The target is a copper amine oxidase-like N-terminal domain-containing protein from Clostridia, and the sequence shown may be a single domain of it.

Target sequence: MGNKPKTLDAPPYLSDSGRTMLPFRFLGEALGAQVDWENSTRSVIYRLGGRTVTMRIGSPTATVDGRKVQLDSPPQLVNNRTMVPLRAISELLGARVEWDNNTRTASIYP

Starting binder, an 88-residue miniprotein: MRSSAVLVPLAGNQFAVAYRSGDRIFLFFIRMPESADAVPITTGDVTATLTRLSPGTYRLTARDADGREVELEFTADGRIYRVLRLRR

Predicted starting complex, target first:
């Protein structure tokens, strides 16, 4: 699709619940996960290490291999880009995260 | 087969950068203002510098708490064209 203007992702921000939100595809690629978007359901799908995590914009309910889990910061659109909660997604995929909002940096322990 | 580094340009003249060092992944979000040639980054675990090499090209040098170093060179559109790693 060479004719559409390129839209850049948004920088990280804190949700109303105080969770760090960042671009969904960047997070998936950083973790080494396969990342998919399902437009009909407005859902993000991550696959890593045999786990599948699915979430939908605006929904507090995510699934991990079909099991429901609750998010305190659902995925959101910001400037038409899907933003996801860093710690929640990383932990559902099996990692531990340390985030420093002052420096906008993270250490992720798979 | 995972990439050792991922770089994405963001709105606001910013960059999202991730790299893997051993069993850890480090994420940085940084802005390179046009008036600066180098920007330091510090977390509790990592120190790094983002340097403008020329218009549209940059170098990220990062060191973790274990002394592992990585050097990435990339273009402003996010394409990494050189990776150099130094091991302890």
């Amino acid at each position: 699709m060479g004719n559409k203007p390129k839209t850049l992702d948004a920088p990280p921000y804190l949700s109303d619940s105080g969770r760090t939100m960042l671009p969904f595809r960047f997070l998936g690629e950083a973790l080494g996960a396969q990342v998919d978007w399902e437009n009909s359901t407005r859902s993000v799908i991550y696959r890593l290490g045999g786990r599948t995590v699915t979430m939908r914009i605006g929904s507090p309910t995510a699934t991990v291999d079909g099991r429901k889990v609750q998010l305190d910061s659902p995925p959101q659109l910001v400037n038409n880009r899907t933003m996801v909660p860093l710690r929640a997604i990383s932990e559902l995929l099996g990692a531990r995260v340390e985030w420093d909002n002052n420096t906008r940096t993270a250490s992720i322990y798979p | 087969m995972r990439s050792s580094a991922v770089l994405v340009p963001l709105a606001g003249n910013q960059f999202a950068v991730a790299y893997r060092s051993g069993d850890r992944i480090f994420l940085f979000f940084i802005r390179m203002p046009e008036s600066a040639d180098a920007v330091p980054i510090t977390t509790g675990d990592v120190t790094a510098t983002l340097t403008r090499l020329s218009p549209g090209t940059y170098r990220l040098t990062a060191r973790d708490a274990d002394g592992r170093e990585v050097e990435l060179e990339f273009t402003a559109d996010g394409r990494i064209y050189r990776v150099l790693r130094l091991r302890r």

The site includes a target helix bearing Phe26, Glu29 and Ala30, a strand running from Arg104 to Tyr109, and nearby loops and strands. All structures here are computer models, and effects on binding are predicted from them rather than measured. Each round makes substitutions in the incumbent, the best binder so far.

## Round 1

Q: What happens with Leu7 to Val and Leu27 to Ile?

A: Predicted affinity is higher, and both substitutions are kept. Neither residue at position 7 steadily touches the target. Ile27 retains the backbone hydrogen bond to target Ala106 and contacts with Phe26 and Ile108, while its packing moves from Ala106 to Ala30. Isoleucine's branched shape suits strands, but neither substitution is tested alone.

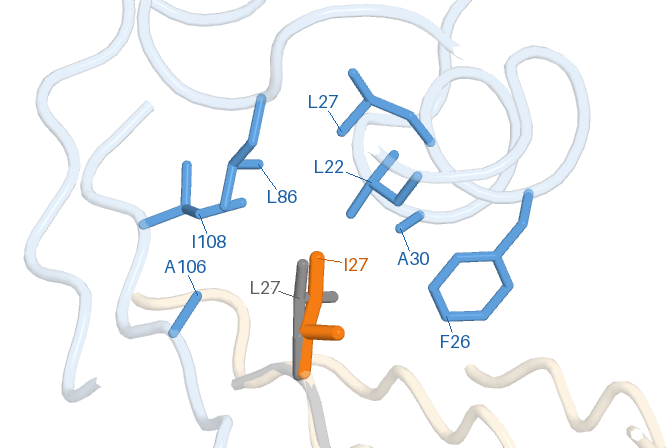
Leu27 to Ile, with the old side chain gray, the new one orange, and target residues including Phe26, Ala30 and Ile108 blue. In every panel, a dashed line is a polar contact in that particular model; the discussion ignores those that don't recur across predictions.

## Round 2

Q: How does Ile27 to Ser fare?

A: It is predicted to be strongly deleterious and is dropped. No reliable bound arrangement emerges. Small, polar serine probably cannot cover the hydrophobic target surface of Phe26, Ala30 and Ile108 as isoleucine does.

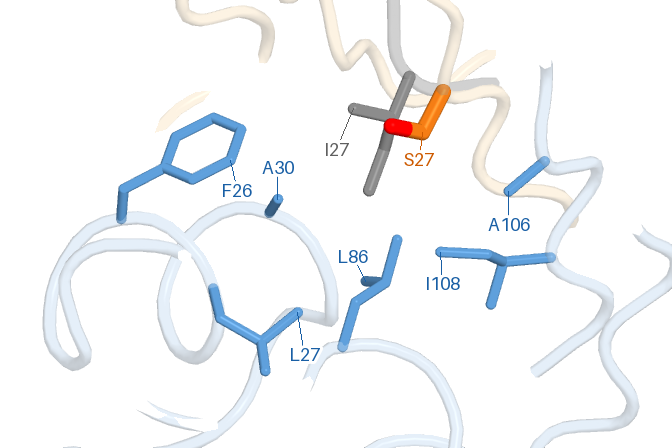
Ile27 to Ser, near target Phe26, Ala30 and Ile108.

## Round 3

Q: What about Ile25 to Leu with Phe29 to Leu?

A: Predicted affinity is much lower, so the incumbent stays. Its Ile25 rests against target Ala30, Leu31 and Pro110, and its Phe29 against Pro12, Leu22, Phe26, Trp99 and Arg104. The variant cannot be placed with confidence, leaving the cause open.

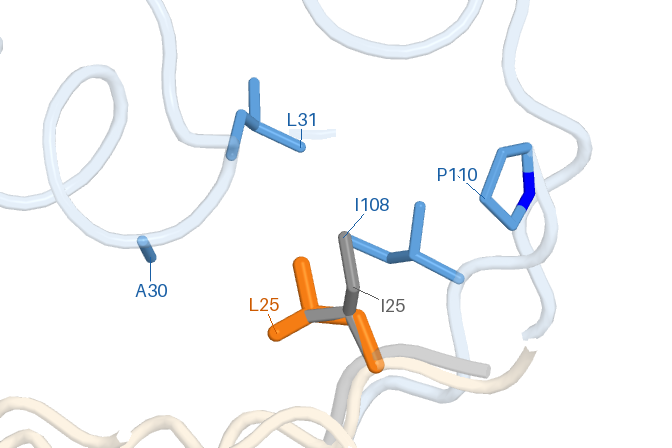
Ile25 to Leu, near target Ala30, Leu31 and Pro110.

## Round 4

Q: What does Phe29 to Leu do alone?

A: It is predicted to stabilize the complex and joins the incumbent. Leu29 keeps the backbone bond to target Arg104 and nestles among Tyr13, Leu22 and Trp99, leaving Pro12 and Phe26. Binder Leu10 now reaches target Pro23, and binder Ile27 reaches target Leu22, so the smaller residue may let its neighbors settle. This also implicates Ile25 to Leu in round 3.

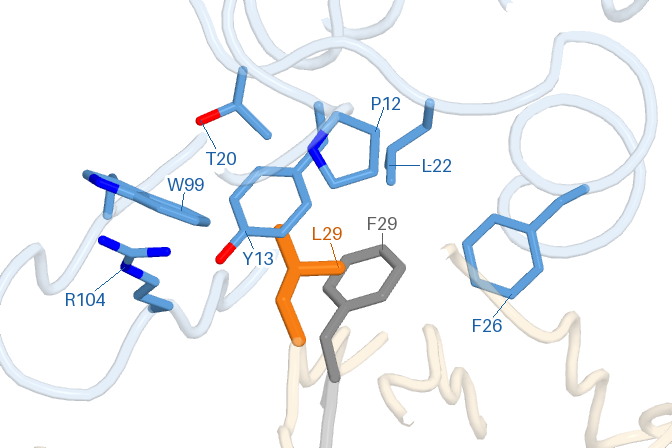
Phe29 to Leu, among target Tyr13, Leu22 and Trp99.

## Round 5

Q: What follows from Val8 to Ala and Ile25 to Val?

A: Predicted affinity is lower, and neither is kept. Ala8 still meets target Phe26 but loses Pro23. Val25 holds the backbone bond to target Ile108 but gives up packing against that residue, Ala30, Leu31 and Pro110. Either truncation could cost hydrophobic burial.

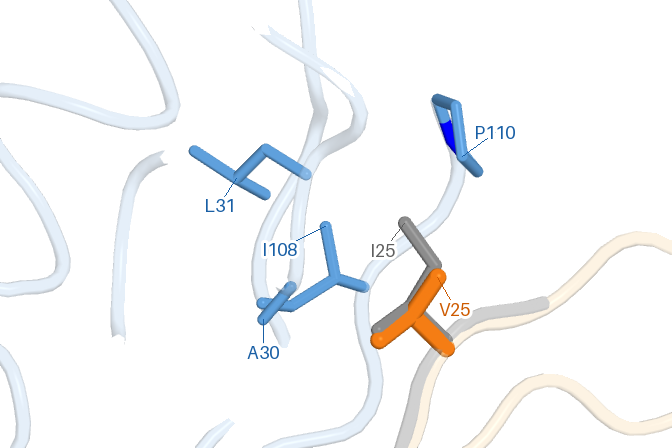
Ile25 to Val, near target Leu31, Ile108 and Pro110.

## Round 6

Q: What is the effect of Val6 to Asp?

A: It is predicted to destabilize the complex, so valine stays. Val6 lies against target Phe26, Glu29 and Ala30. Aspartate keeps the Phe26 contact but brings a negative charge close to Glu29, which probably repels it.

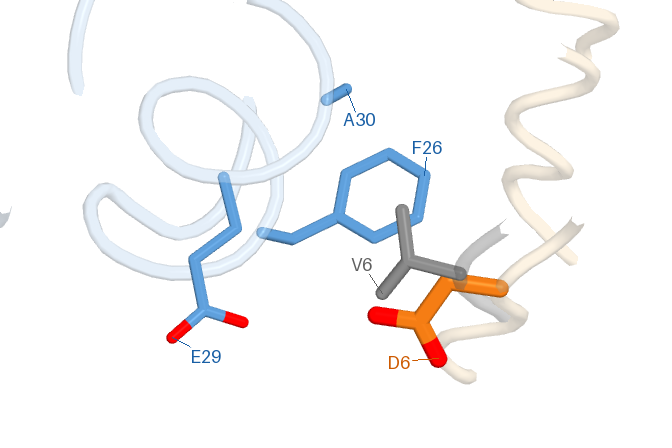
Val6 to Asp, beside target Phe26, Glu29 and Ala30.

## Round 7

Q: How does Thr43 to His compare?

A: It is predicted to be roughly neutral and is not adopted. Threonine hydrogen-bonds to target Asp100, Thr103 and Thr105. Histidine touches the same residues but bonds to Thr103 and Ser107, apparently an even trade on this polar patch.

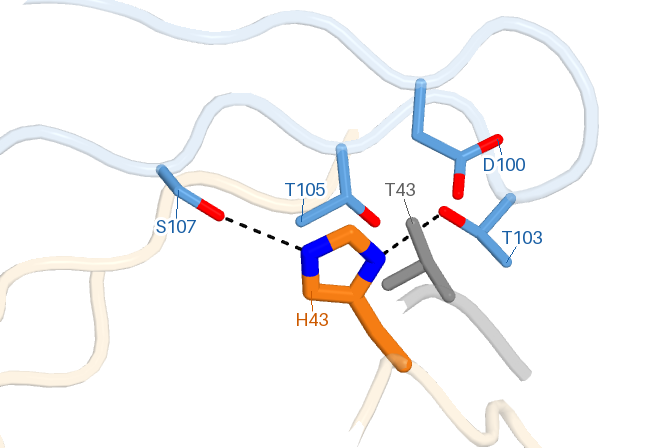
Thr43 to His, near target Asp100, Thr103, Thr105 and Ser107.

## Round 8

Q: What comes of binder Phe26 to Thr with Gly44 to Asp?

A: Predicted affinity is far lower, and both are discarded. The binder's ring leans on target Ser107, whereas threonine only grazes that strand. Position 44 skims target Asp100 before and after. Lost packing, an acid near Asp100 or reduced loop flexibility could each contribute.

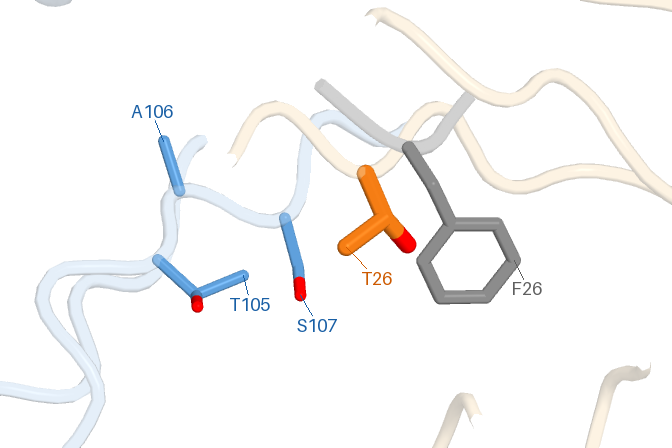
Binder Phe26 to Thr, beside target Thr105, Ala106 and Ser107.

## Round 9

Q: And Ala11 to Lys with Ile27 to Val?

A: The pair is predicted to be highly deleterious, leaving the incumbent in place. Lys11 contacts target Leu8 instead of Pro12. Val27 keeps its backbone bond and its contact with target Phe26 but loses Leu22 and Ile108. Valine may be too short, though the lysine could also matter.

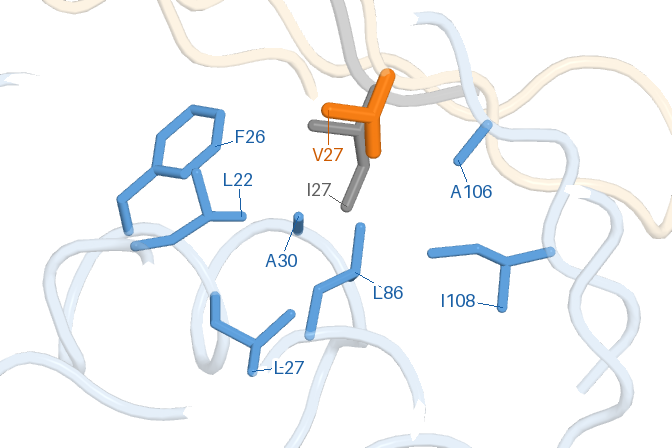
Ile27 to Val, near target Leu22, Phe26 and Ile108.

## Round 10

Q: What does Arg31 to Glu change?

A: Predicted affinity is about the same, and arginine stays. Neither side chain makes lasting contact with the target, which probably explains why reversing the charge matters little.

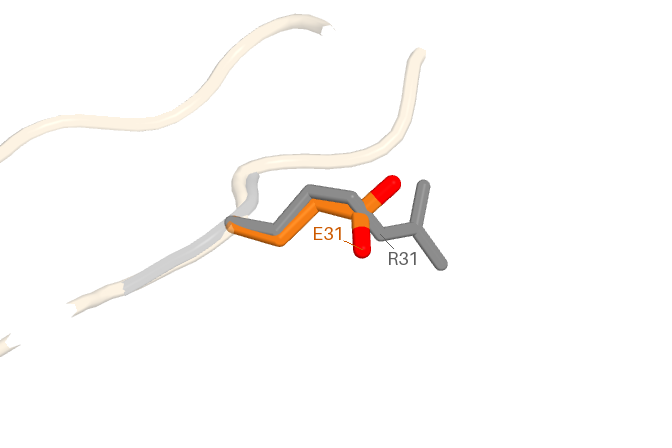
Arg31 to Glu, with no target residue close enough to show.

## Round 11

Q: How does Ser3 to Pro turn out?

A: The prediction is essentially neutral, so serine remains. Proline restricts the backbone, but this loop position has no persistent target contact in either form.

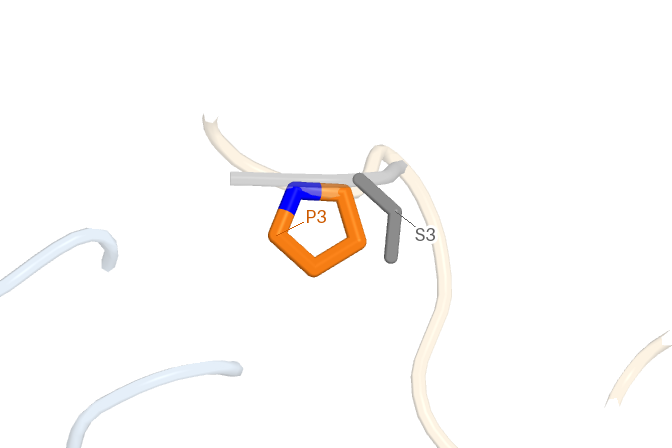
Ser3 to Pro, with no target residue near enough to draw.

## Round 12

Q: What results from Arg24 to Met and Leu29 to Phe?

A: Together they are predicted to destabilize the complex greatly and are rejected. Met24 still touches target Tyr109 but lacks arginine's hydrogen bond to it. Phe29 regains target Pro12 and Phe26 while losing Tyr13. That undoes round 4, and the missing bond may add to the cost.

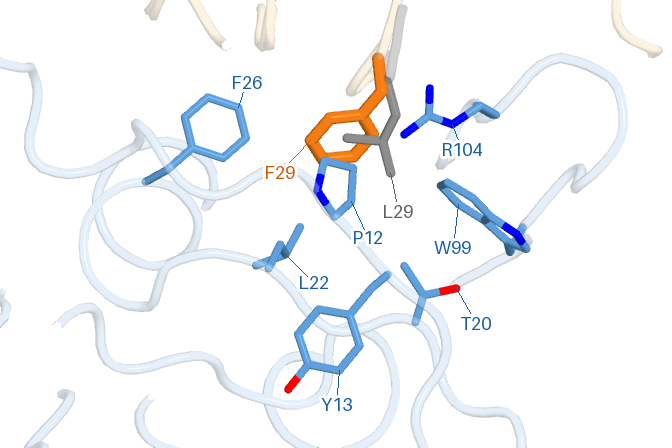
Leu29 to Phe, near target Pro12, Tyr13 and Phe26.

## Round 13

Q: What about Pro9 to Phe with Arg24 to Lys?

A: Predicted affinity is much lower, and the incumbent stands. Phe9 meets target Pro23 and Phe26 but loses proline's backbone bond to Arg81. Lys24 touches target Tyr109 without a hydrogen bond. The binder also shifts, taking its Val6 off the target helix, perhaps to accommodate the new ring.

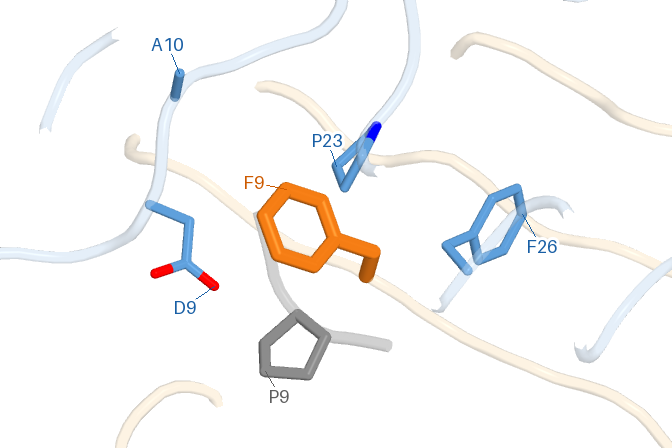
Pro9 to Phe, beside target Pro23 and Phe26.

## Round 14

Q: How do Val17 to Met and Ile25 to Ala fare?

A: They are predicted to be severely deleterious and are dropped. The modelled placement is too uncertain to give contacts. Val17 only brushes target Phe26, whereas Ile25 sits against Ala30, Leu31, Ile108 and Pro110, making its truncation the likelier, though unproven, cause.

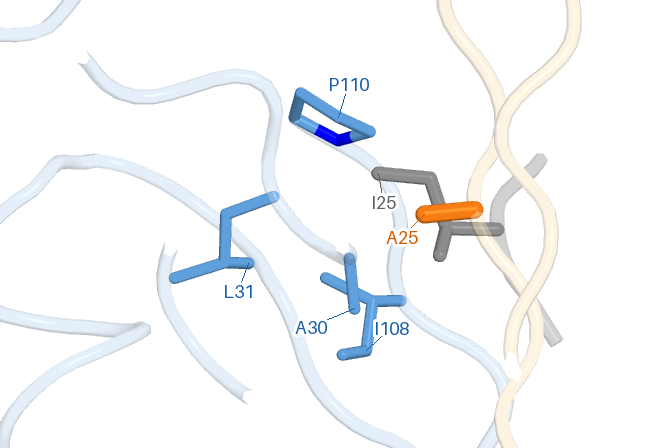
Ile25 to Ala, near target Ala30, Leu31, Ile108 and Pro110.

## Round 15

Q: And Val17 to Trp with Ile25 to Val?

A: Predicted affinity is far lower, so neither carries forward. Val25 retains its backbone bond, but its packing shrinks to target Ala30 alone. Trp17, like valine, hardly reaches target Phe26. Its bulk might disturb the binder's own fold, which these contacts cannot show.

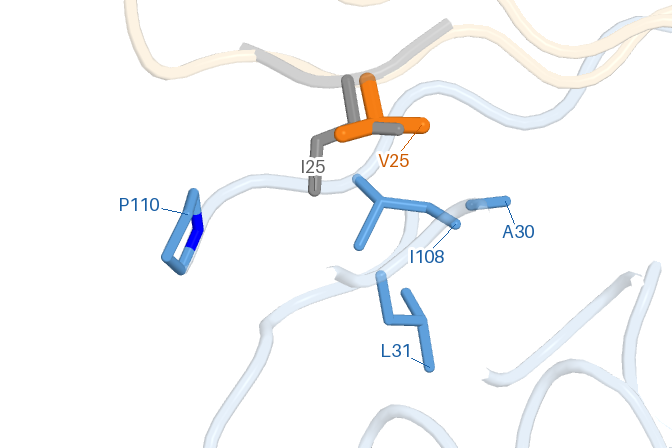
Ile25 to Val, beside target Ala30 and Ile108.

## Round 16

Q: What happens with Val8 to Phe?

A: A large destabilization of the complex is predicted, and valine stays. Both residues contact target Pro23 and Phe26. However, binder Pro9 loses its bond to target Arg81, and binder Ile27 leaves target Leu22, suggesting that the ring crowds the interface.

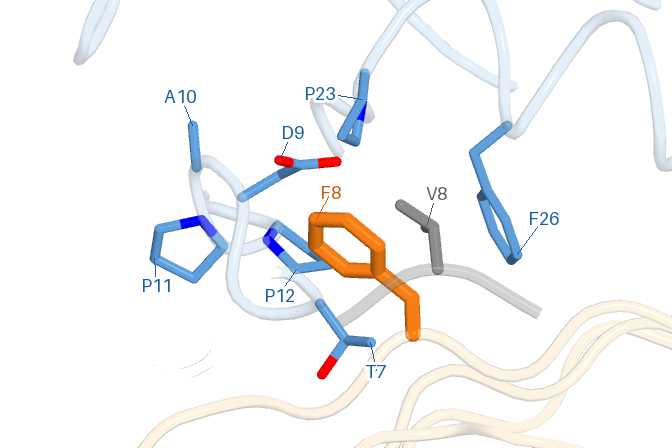
Val8 to Phe, near target Pro23 and Phe26.

## Round 17

Q: What do Leu29 to Phe and Thr43 to Phe do?

A: Predicted affinity is much lower, and both are set aside. Phe29 again reverses round 4 and loses target Tyr13. Phe43 touches only target Thr105, and its nonpolar ring cannot replace threonine's hydrogen bonds, probably a further penalty.

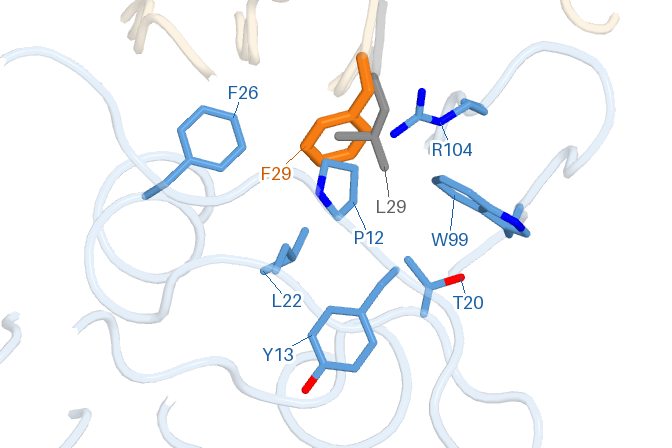
Leu29 to Phe, among target Tyr13, Leu22 and Trp99.

## Round 18

Q: What follows from Val6 to Phe with Leu10 to Gln?

A: The pair is predicted to be strongly deleterious and is not kept. Phe6 retains target Phe26 and Glu29 but loses Ala30, while Gln10 trades target Tyr13 and Pro23 for Pro11. Added bulk, lost hydrophobic contact or both may be responsible.

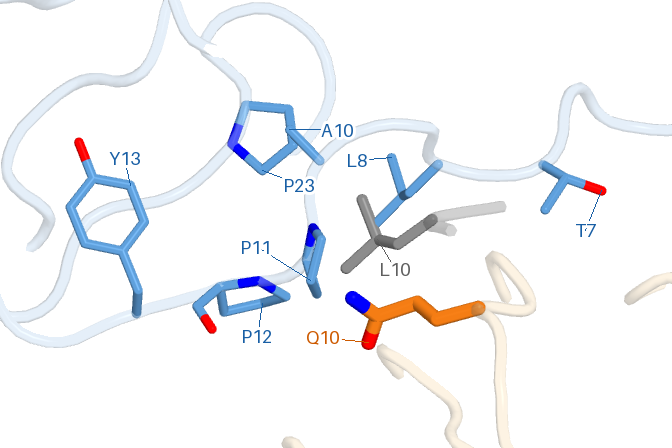
Leu10 to Gln, near target Pro11, Tyr13 and Pro23.

## The resulting design

The best design comes from round 4 and carries Leu7 to Val, Leu27 to Ile and Phe29 to Leu. Its predicted affinity is far higher than the starting binder's, and its interface is modelled with confidence.

Final sequence: MRSSAVVVPLAGNQFAVAYRSGDRIFIFLIRMPESADAVPITTGDVTATLTRLSPGTYRLTARDADGREVELEFTADGRIYRVLRLRR

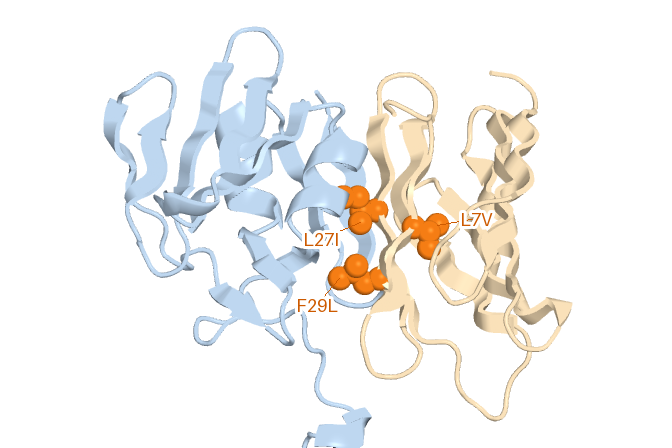
The final complex, with the target pale blue, the binder pale orange and side chains changed from the start as orange spheres.

## What this target wants

The predictions favor a binder strand that pairs with the target's, with positions 25, 27 and 29 making backbone hydrogen bonds to target Ile108, Ala106 and Arg104. Their side chains do best when hydrophobic and closely fitted: isoleucine at 25 and 27, and leucine rather than phenylalanine at 29.

Alongside, compact binder residues Val6, Val8, Ala16 and Ala18 cover target Phe26, while binder Leu10 meets target Tyr13 and Pro23. At the edges, hydrogen-bonding side chains appear preferable, with arginine at binder position 24 and threonine or histidine at 43.

The predictions disfavor an acid at binder position 6, phenylalanine at 8 and serine at 27. Paired substitutions also caution against shortening or reshaping Ile25, and against giving up the hydrogen bonds made by Pro9 and Arg24.